Interviewer: What surface does this 63-residue minibinder cover on its target, a bacterial BrnT family toxin?

Target: MDHRSDSTAFEWDEANRDKNRTKHDVTDSESEQVFFNRPFVTDADEQHSENEVGYYALGRTNTGRRLFISYTIRGETVRVISARGMTSPERKEYEHATAEALETDSEV

Starting binder: MKILVVYVEEMMEKMIKEKGVTSLSELKEEVEKILKKKGYEKFIPIVNILIAILYRRLKRKNQ

Backbone model:
Amino acid sequence: MDHRSDSTAFEWDEANRDKNRTKHDVTDSESEQVFFNRPFVTDADEQHSENEVGYYALGRTNTGRRLFISYTIRGETVRVISARGMTSPERKEYEHATAEALETDSEV
Amino acid sequence: MKILVVYVEEMMEKMIKEKGVTSLSELKEEVEKILKKKGYEKFIPIVNILIAILYRRLKRKNQ
């Protein structure tokens, strides 16, 4: 029985399924978890703005792994392009954004 | 560069409890107003996706 209830929000096909597990030891499930754990930091990725709006996210898996996700949006679904562990600068960015959110209490 | 910290689940719960918003379309509409007002219009697509997923999860949990 298919219980991928979140699969309507994420696009996984032959091109991207298991790619990040093979390449970076990040499962497709771990990539999805990032979008729903606190905090979730995202911004536009200027490198992909020519044909599709590209985004990146910094976040955590359910076990606490700190990941960088590169993604696009196609229609009403998220398409993960790349998922890997955060670099040191990215971890610092994530920690700074987290601290500022607690201080300013984001209303968005 | 703008970095958006998103607490979608908490924002949804606040709108349901405090404003009586009960439908997915109303939630999206209210959040869209906030995002446009703050200059975050480019994030509406991702936020709408997150709202839809979390709304469905919230409804299942409460049933």

Designer: A strand edge around target Phe40 and Thr42, a hydrophobic patch including Phe35, Phe36 and Ile73, and the last helix and tail. All structures and outcomes here are computed predictions, with nothing measured in a lab.

Interviewer: Each candidate changes binder residues in the baseline, the best design so far. Does E10D retain, exceed or fall short of its binding?

Designer: Glu10 forms a salt bridge with target Arg38. Predicted binding is retained. The shorter aspartate keeps the bridge. Only improvements carry forward, so the baseline stays.

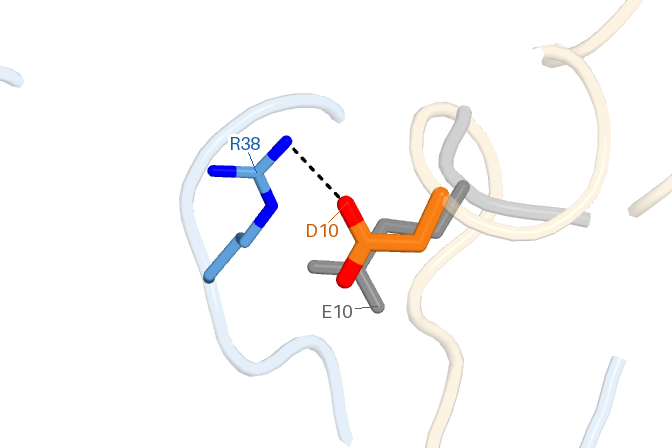
E10D beside target Arg38, with the old side chain gray, the new one orange and target residues blue. In every panel, a dashed line is a polar contact in that particular model; the description keeps to bonds found in a majority of the models.

Interviewer: What is expected from L4M, V6S and Y7R?

Designer: Leu4 and Val6 pair backbones with target Thr42 and Phe40; Tyr7 touches target Arg38 and Ser106. Binding is likely impaired. The binder shifts, both pairings disappear, and Arg7 bridges to target Asp105. Disturbed strand pairing may be responsible.

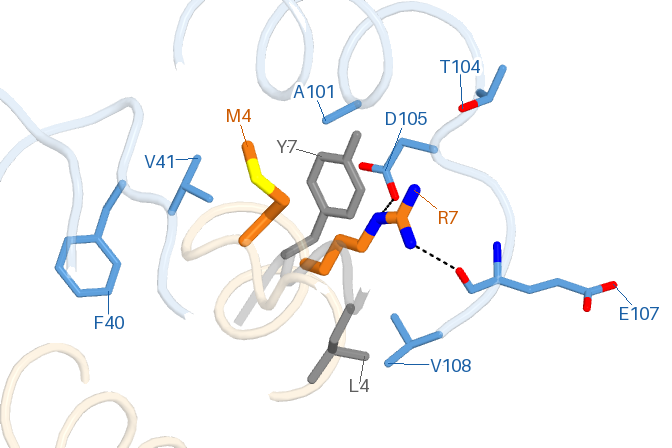
Y7R and L4M near target Val41, Ala101 and Asp105, with the old binder laid onto the new pose.

Interviewer: Do Y7N and F43Y improve affinity?

Designer: Tyr7 meets target Arg38 and Ser106; Phe43 meets target Thr42 and Asp43. No, predicted affinity is steady. Asn7 loses Ser106 while Tyr43 hydrogen-bonds to Asp43, possibly an even trade.

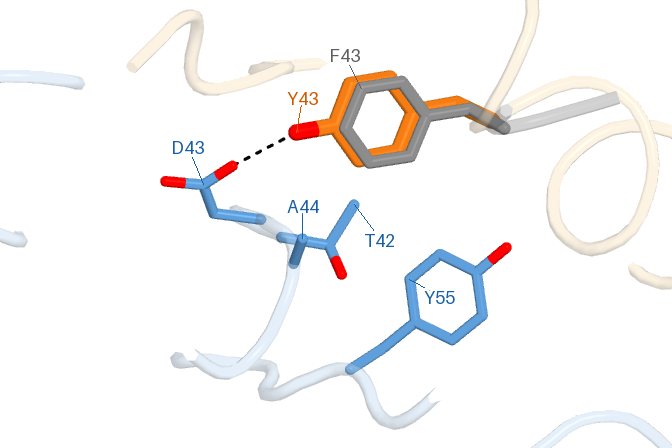
F43Y with target Thr42, Asp43 and Tyr55.

Interviewer: Say we introduce K2Y, Y7F and F43V. Gain, loss or neither?

Designer: Lys2 has a backbone hydrogen bond with target Asp43; the others sit as before. No real change is predicted. Tyr2, Phe7 and Val43 touch target Val41, Asp105 and Thr42 respectively, suggesting tolerant positions.

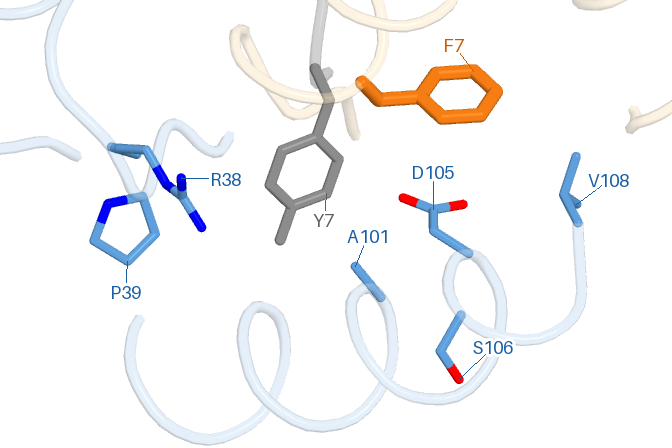
Y7F with target Arg38, Asp105 and Ser106.

Interviewer: Which way does binding move with Y40W and R60L?

Designer: Tyr40 rests against target Val108; Arg60 has no stable partner. Neither way, in the model. Neither replacement holds the target, so that contact seems dispensable.

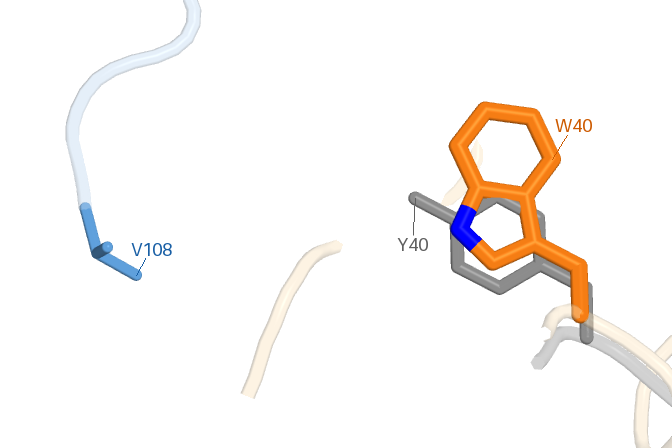
Y40W with target Val108.

Interviewer: Do L35F, I46L and L50Y retain, exceed or fall short of baseline binding?

Designer: Leu35 touches target Val108, while Ile46 and Leu50 cover the aromatic patch around target Phe35. They retain it, as modelled. Tyr50 hydrogen-bonds to Phe35's backbone and Leu46 reaches more of the patch, but lost strand pairing may offset that.

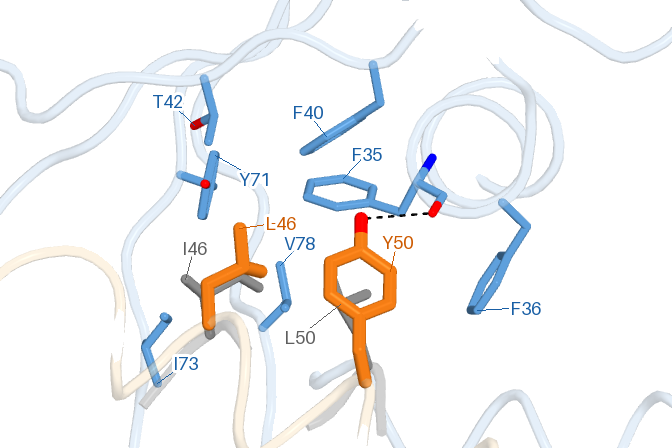
I46L and L50Y with target Phe35, Phe36, Phe40 and Tyr71.

Interviewer: What is the expected outcome of M1Y and R60S?

Designer: Met1 lies against target Asp43; Arg60 is unengaged. Likely comparable to the baseline. Tyr1 only grazes the target and Ser60 stays free, apparently adding little.

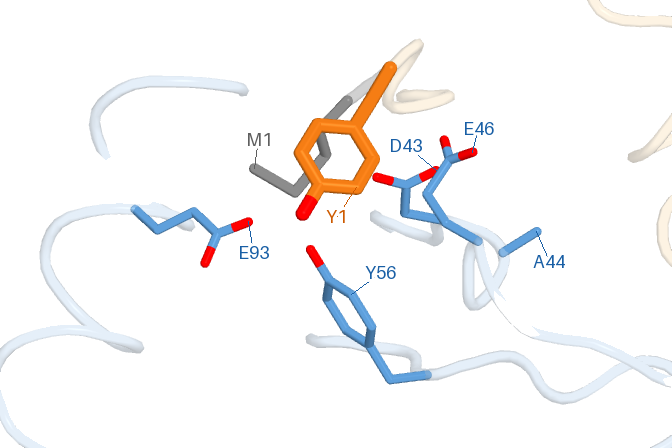
M1Y with target Asp43, Ala44 and Glu46.

Interviewer: Does V6F improve affinity?

Designer: Val6 touches target Phe40 and pairs with its backbone. No, computed affinity holds steady. Phe6 keeps both interactions, so the extra bulk seems tolerated but unnecessary.

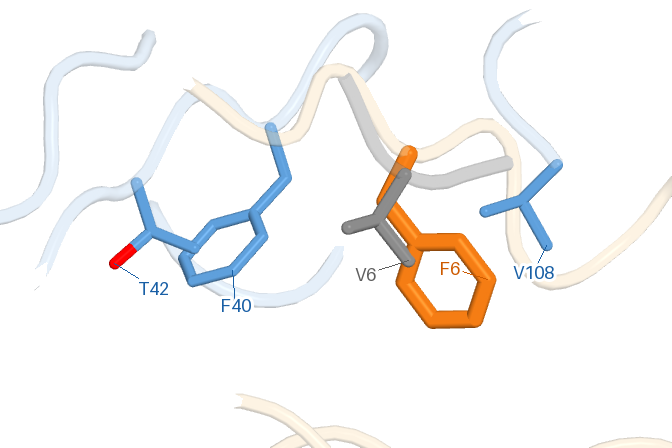
V6F with target Phe40, Thr42 and Val108.

Interviewer: Suppose we make I3R and K42I. Gain, loss or neither?

Designer: Ile3 touches target Val41, Asp43 and Glu93; Lys42 forms a salt bridge with that aspartate. A predicted gain, and both carry forward. Ile42 gives up its bridge, but Arg3 makes one with target Glu100, and binder Val5 and Tyr7 pair backbones with target Val108. Arginine plausibly suits this acidic area, though neither change is isolated.

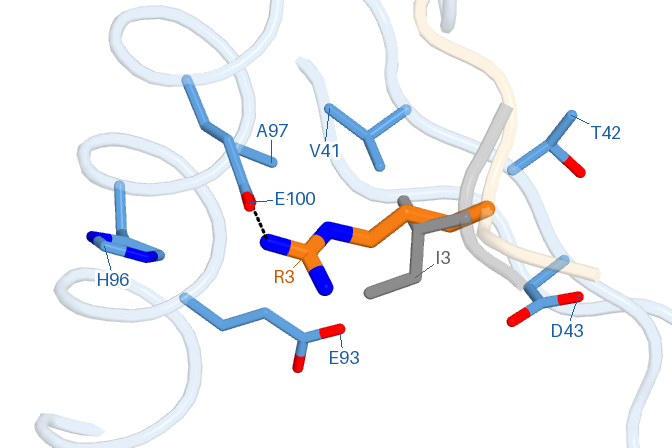
I3R with target Asp43, Glu93 and Glu100.

Interviewer: In which direction does Y55F take binding?

Designer: Binder Tyr55 has no lasting target contact. Upward, by prediction, so Y55F joins the baseline. Phe55 has none either, and binder Val5 loses its bond to target Val108. The contacts don't explain this gain.

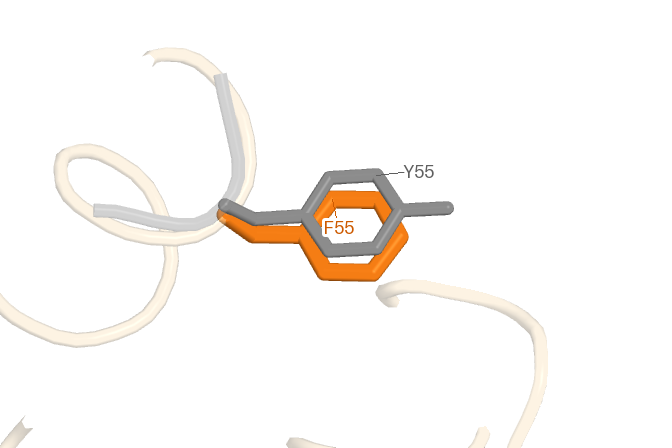
Y55F, with no target residue close enough to draw.

Interviewer: Do E10D, K14A and K37R match, exceed or fall short of that baseline?

Designer: Glu10 and Lys37 lack steady partners here; Lys14 brushes target Asp105. Predicted binding falls short. Asp10 bridges to target Arg38 while the other two stay unengaged, leaving the decline unexplained.

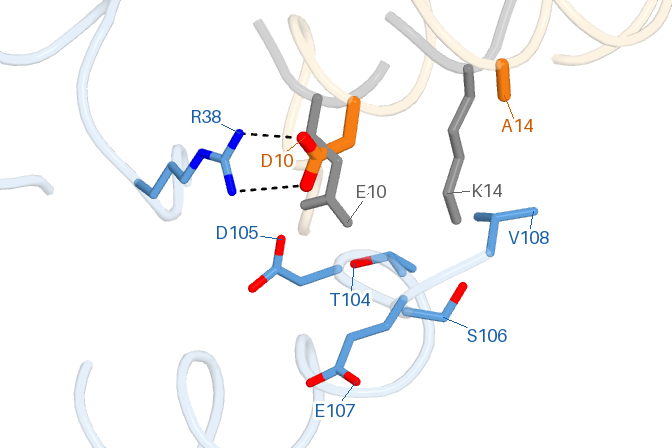
E10D and K14A with target Arg38 and Asp105.

Interviewer: What should we expect of R3E, L4E and I46L?

Designer: Arg3 now bridges to target Glu93, Leu4 pairs with target Thr42, and Ile46 touches target Phe35, Tyr71 and Ile73. Binding is likely severely impaired. The binder shifts and both glutamates merely skim the target, although Leu46 stays on the patch. Charge repulsion and lost strand pairing are plausible causes.

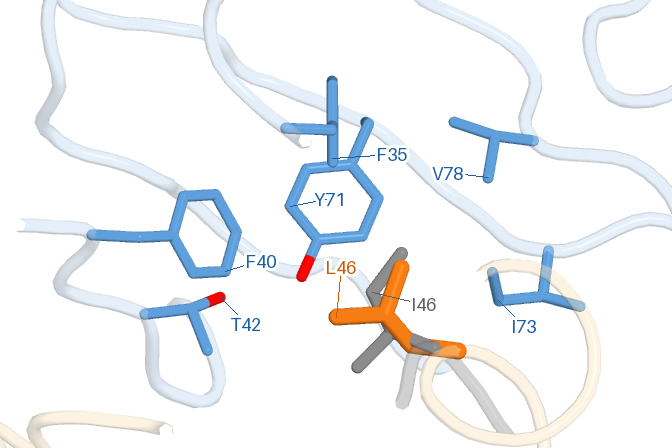
I46L with target Phe35, Phe40, Tyr71 and Ile73.

Interviewer: Is affinity improved by E30Y and K37R?

Designer: Neither original residue holds the target. No, modelled affinity is steady. The replacements also make no stable contact, which probably explains it.

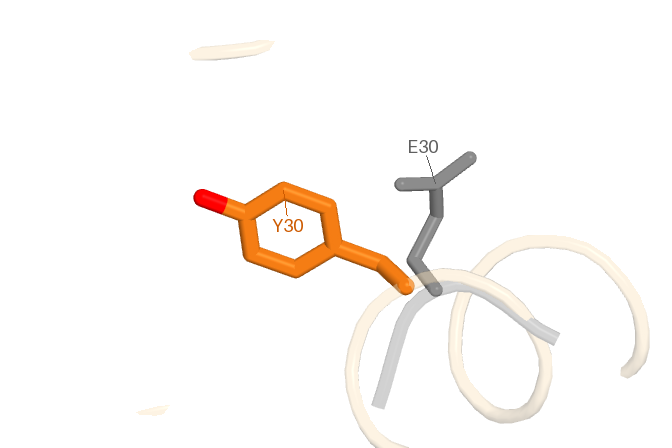
E30Y, with no target residue near enough to show.

Interviewer: Say we build in R3K, L54I and R57A. Gain, loss or neither?

Designer: Arg3 lies across target Val41, Asp43 and Ala97 while bridging to Glu93. Leu54 touches target Phe36, which Arg57 grazes. A large predicted loss. Lys3 bridges to Asp43 and Glu93 but leaves Val41 and Ala97, and Ile54 hardly reaches Phe36. Charge pairing apparently cannot make up for lost packing.

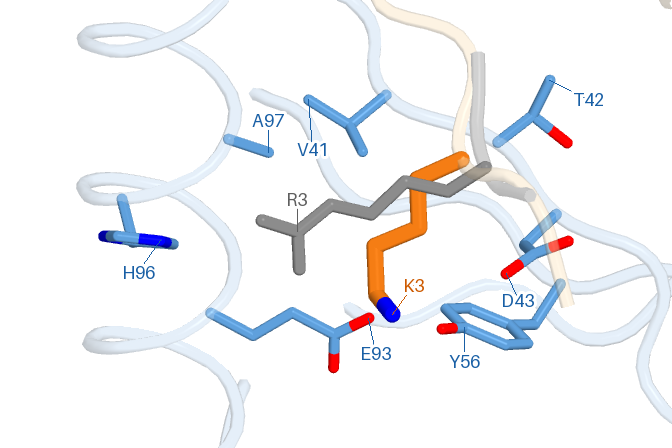
R3K with target Val41, Asp43, Glu93 and Ala97.

Interviewer: Which way does binding go with Y7G, I51V and I53T?

Designer: Tyr7 now leans on target Asn37, Arg38 and Pro39. Ile51 has no steady partner, and Ile53 touches target Ala9 and Phe36. Sharply upward in the prediction, so all three carry forward. Gly7 makes a backbone hydrogen bond with target Glu107, binder Val5 pairs with target Val108 again, and Thr53 keeps the old contacts. Removing the ring may let the tail settle against the binder's strand, but no single change can be credited.

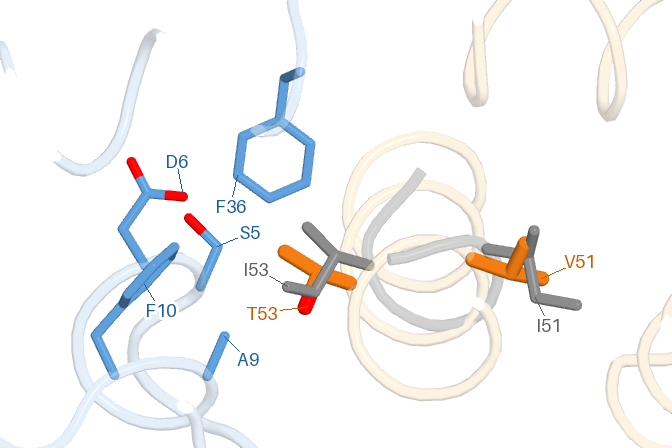
I53T and I51V with target Ala9 and Phe36.

Interviewer: Do E10D and L54M retain, exceed or fall short of this baseline's binding?

Designer: Glu10 touches target Arg38, and Leu54 target Phe36. They fall short, as computed. Asp10 bridges to Arg38 and Met54 still meets Phe36, but hydrogen bonds to target Glu107 and Val108 vanish, suggesting a loosened tail.

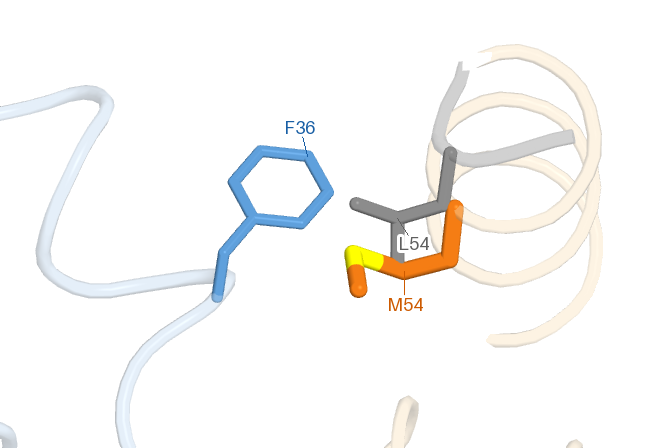
L54M with target Phe36.

Interviewer: What is expected with E10N and I46L?

Designer: Glu10 meets target Arg38; Ile46 sits among target Phe35, Phe40, Tyr71 and Ile73. Binding is likely greatly impaired. Leu46 keeps those neighbours, but Asn10 scarcely reaches Arg38, and binder Gly7 and Lys38 lose their tail contacts, which may contribute.

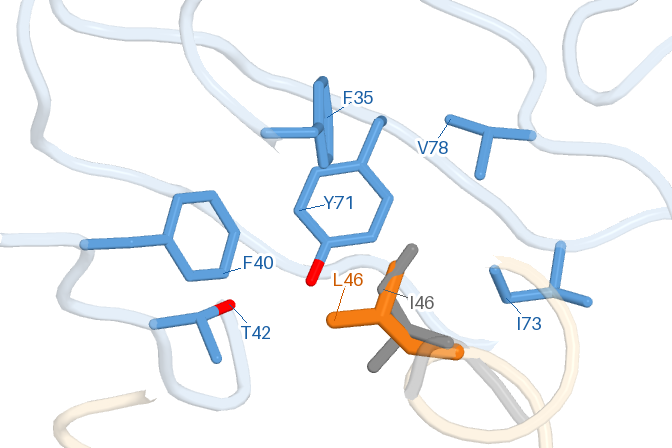
I46L among target Phe35, Phe40, Tyr71 and Ile73.

Interviewer: Which design is best overall?

Designer: The one carrying I3R, Y7G, K42I, I51V, I53T and Y55F. Its predicted binding is far better than the starting binder's, with a confidently modelled interface.

Final binder: MKRLVVGVEEMMEKMIKEKGVTSLSELKEEVEKILKKKGYEIFIPIVNILVATLFRRLKRKNQ

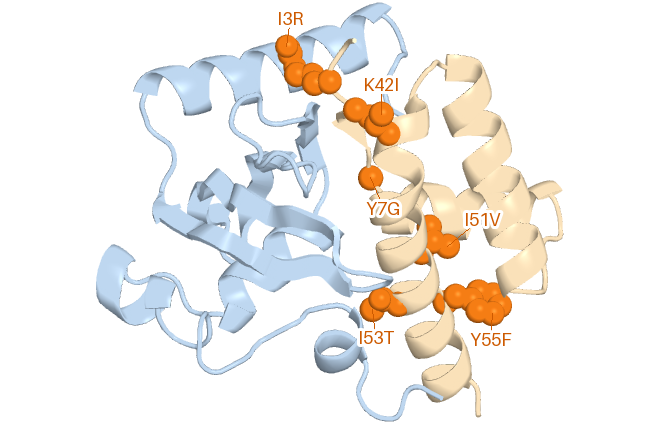
The final complex, with the target pale blue, the binder pale orange and side chains that differ from the start as orange spheres.

Interviewer: What does this target want from a binder?

Designer: The predictions favor a hydrophobic strand at binder positions 4 to 6, pairing with target Phe40, Thr42 and Val108. They favor flanking it with Arg3, which offers both packing and positive charge, and a small Gly7 beside the tail, though both arrive with other changes. Binder Ile46, Ile49, Leu50 and Leu54 supply aliphatic cover for the hydrophobic patch, with threonine accepted at 53. Away from the interface, phenylalanine is preferred to tyrosine at 55.

The predictions disfavor combinations that put acids at binder positions 3 and 4, or that trade away Arg3 while thinning the cover on target Phe36. Keeping Glu10 and Ile46 also looks safer: aspartate and leucine there are tolerated in the starting binder, but recur in later losses. An added salt bridge is no assurance of better predicted binding when packing or backbone pairing is lost.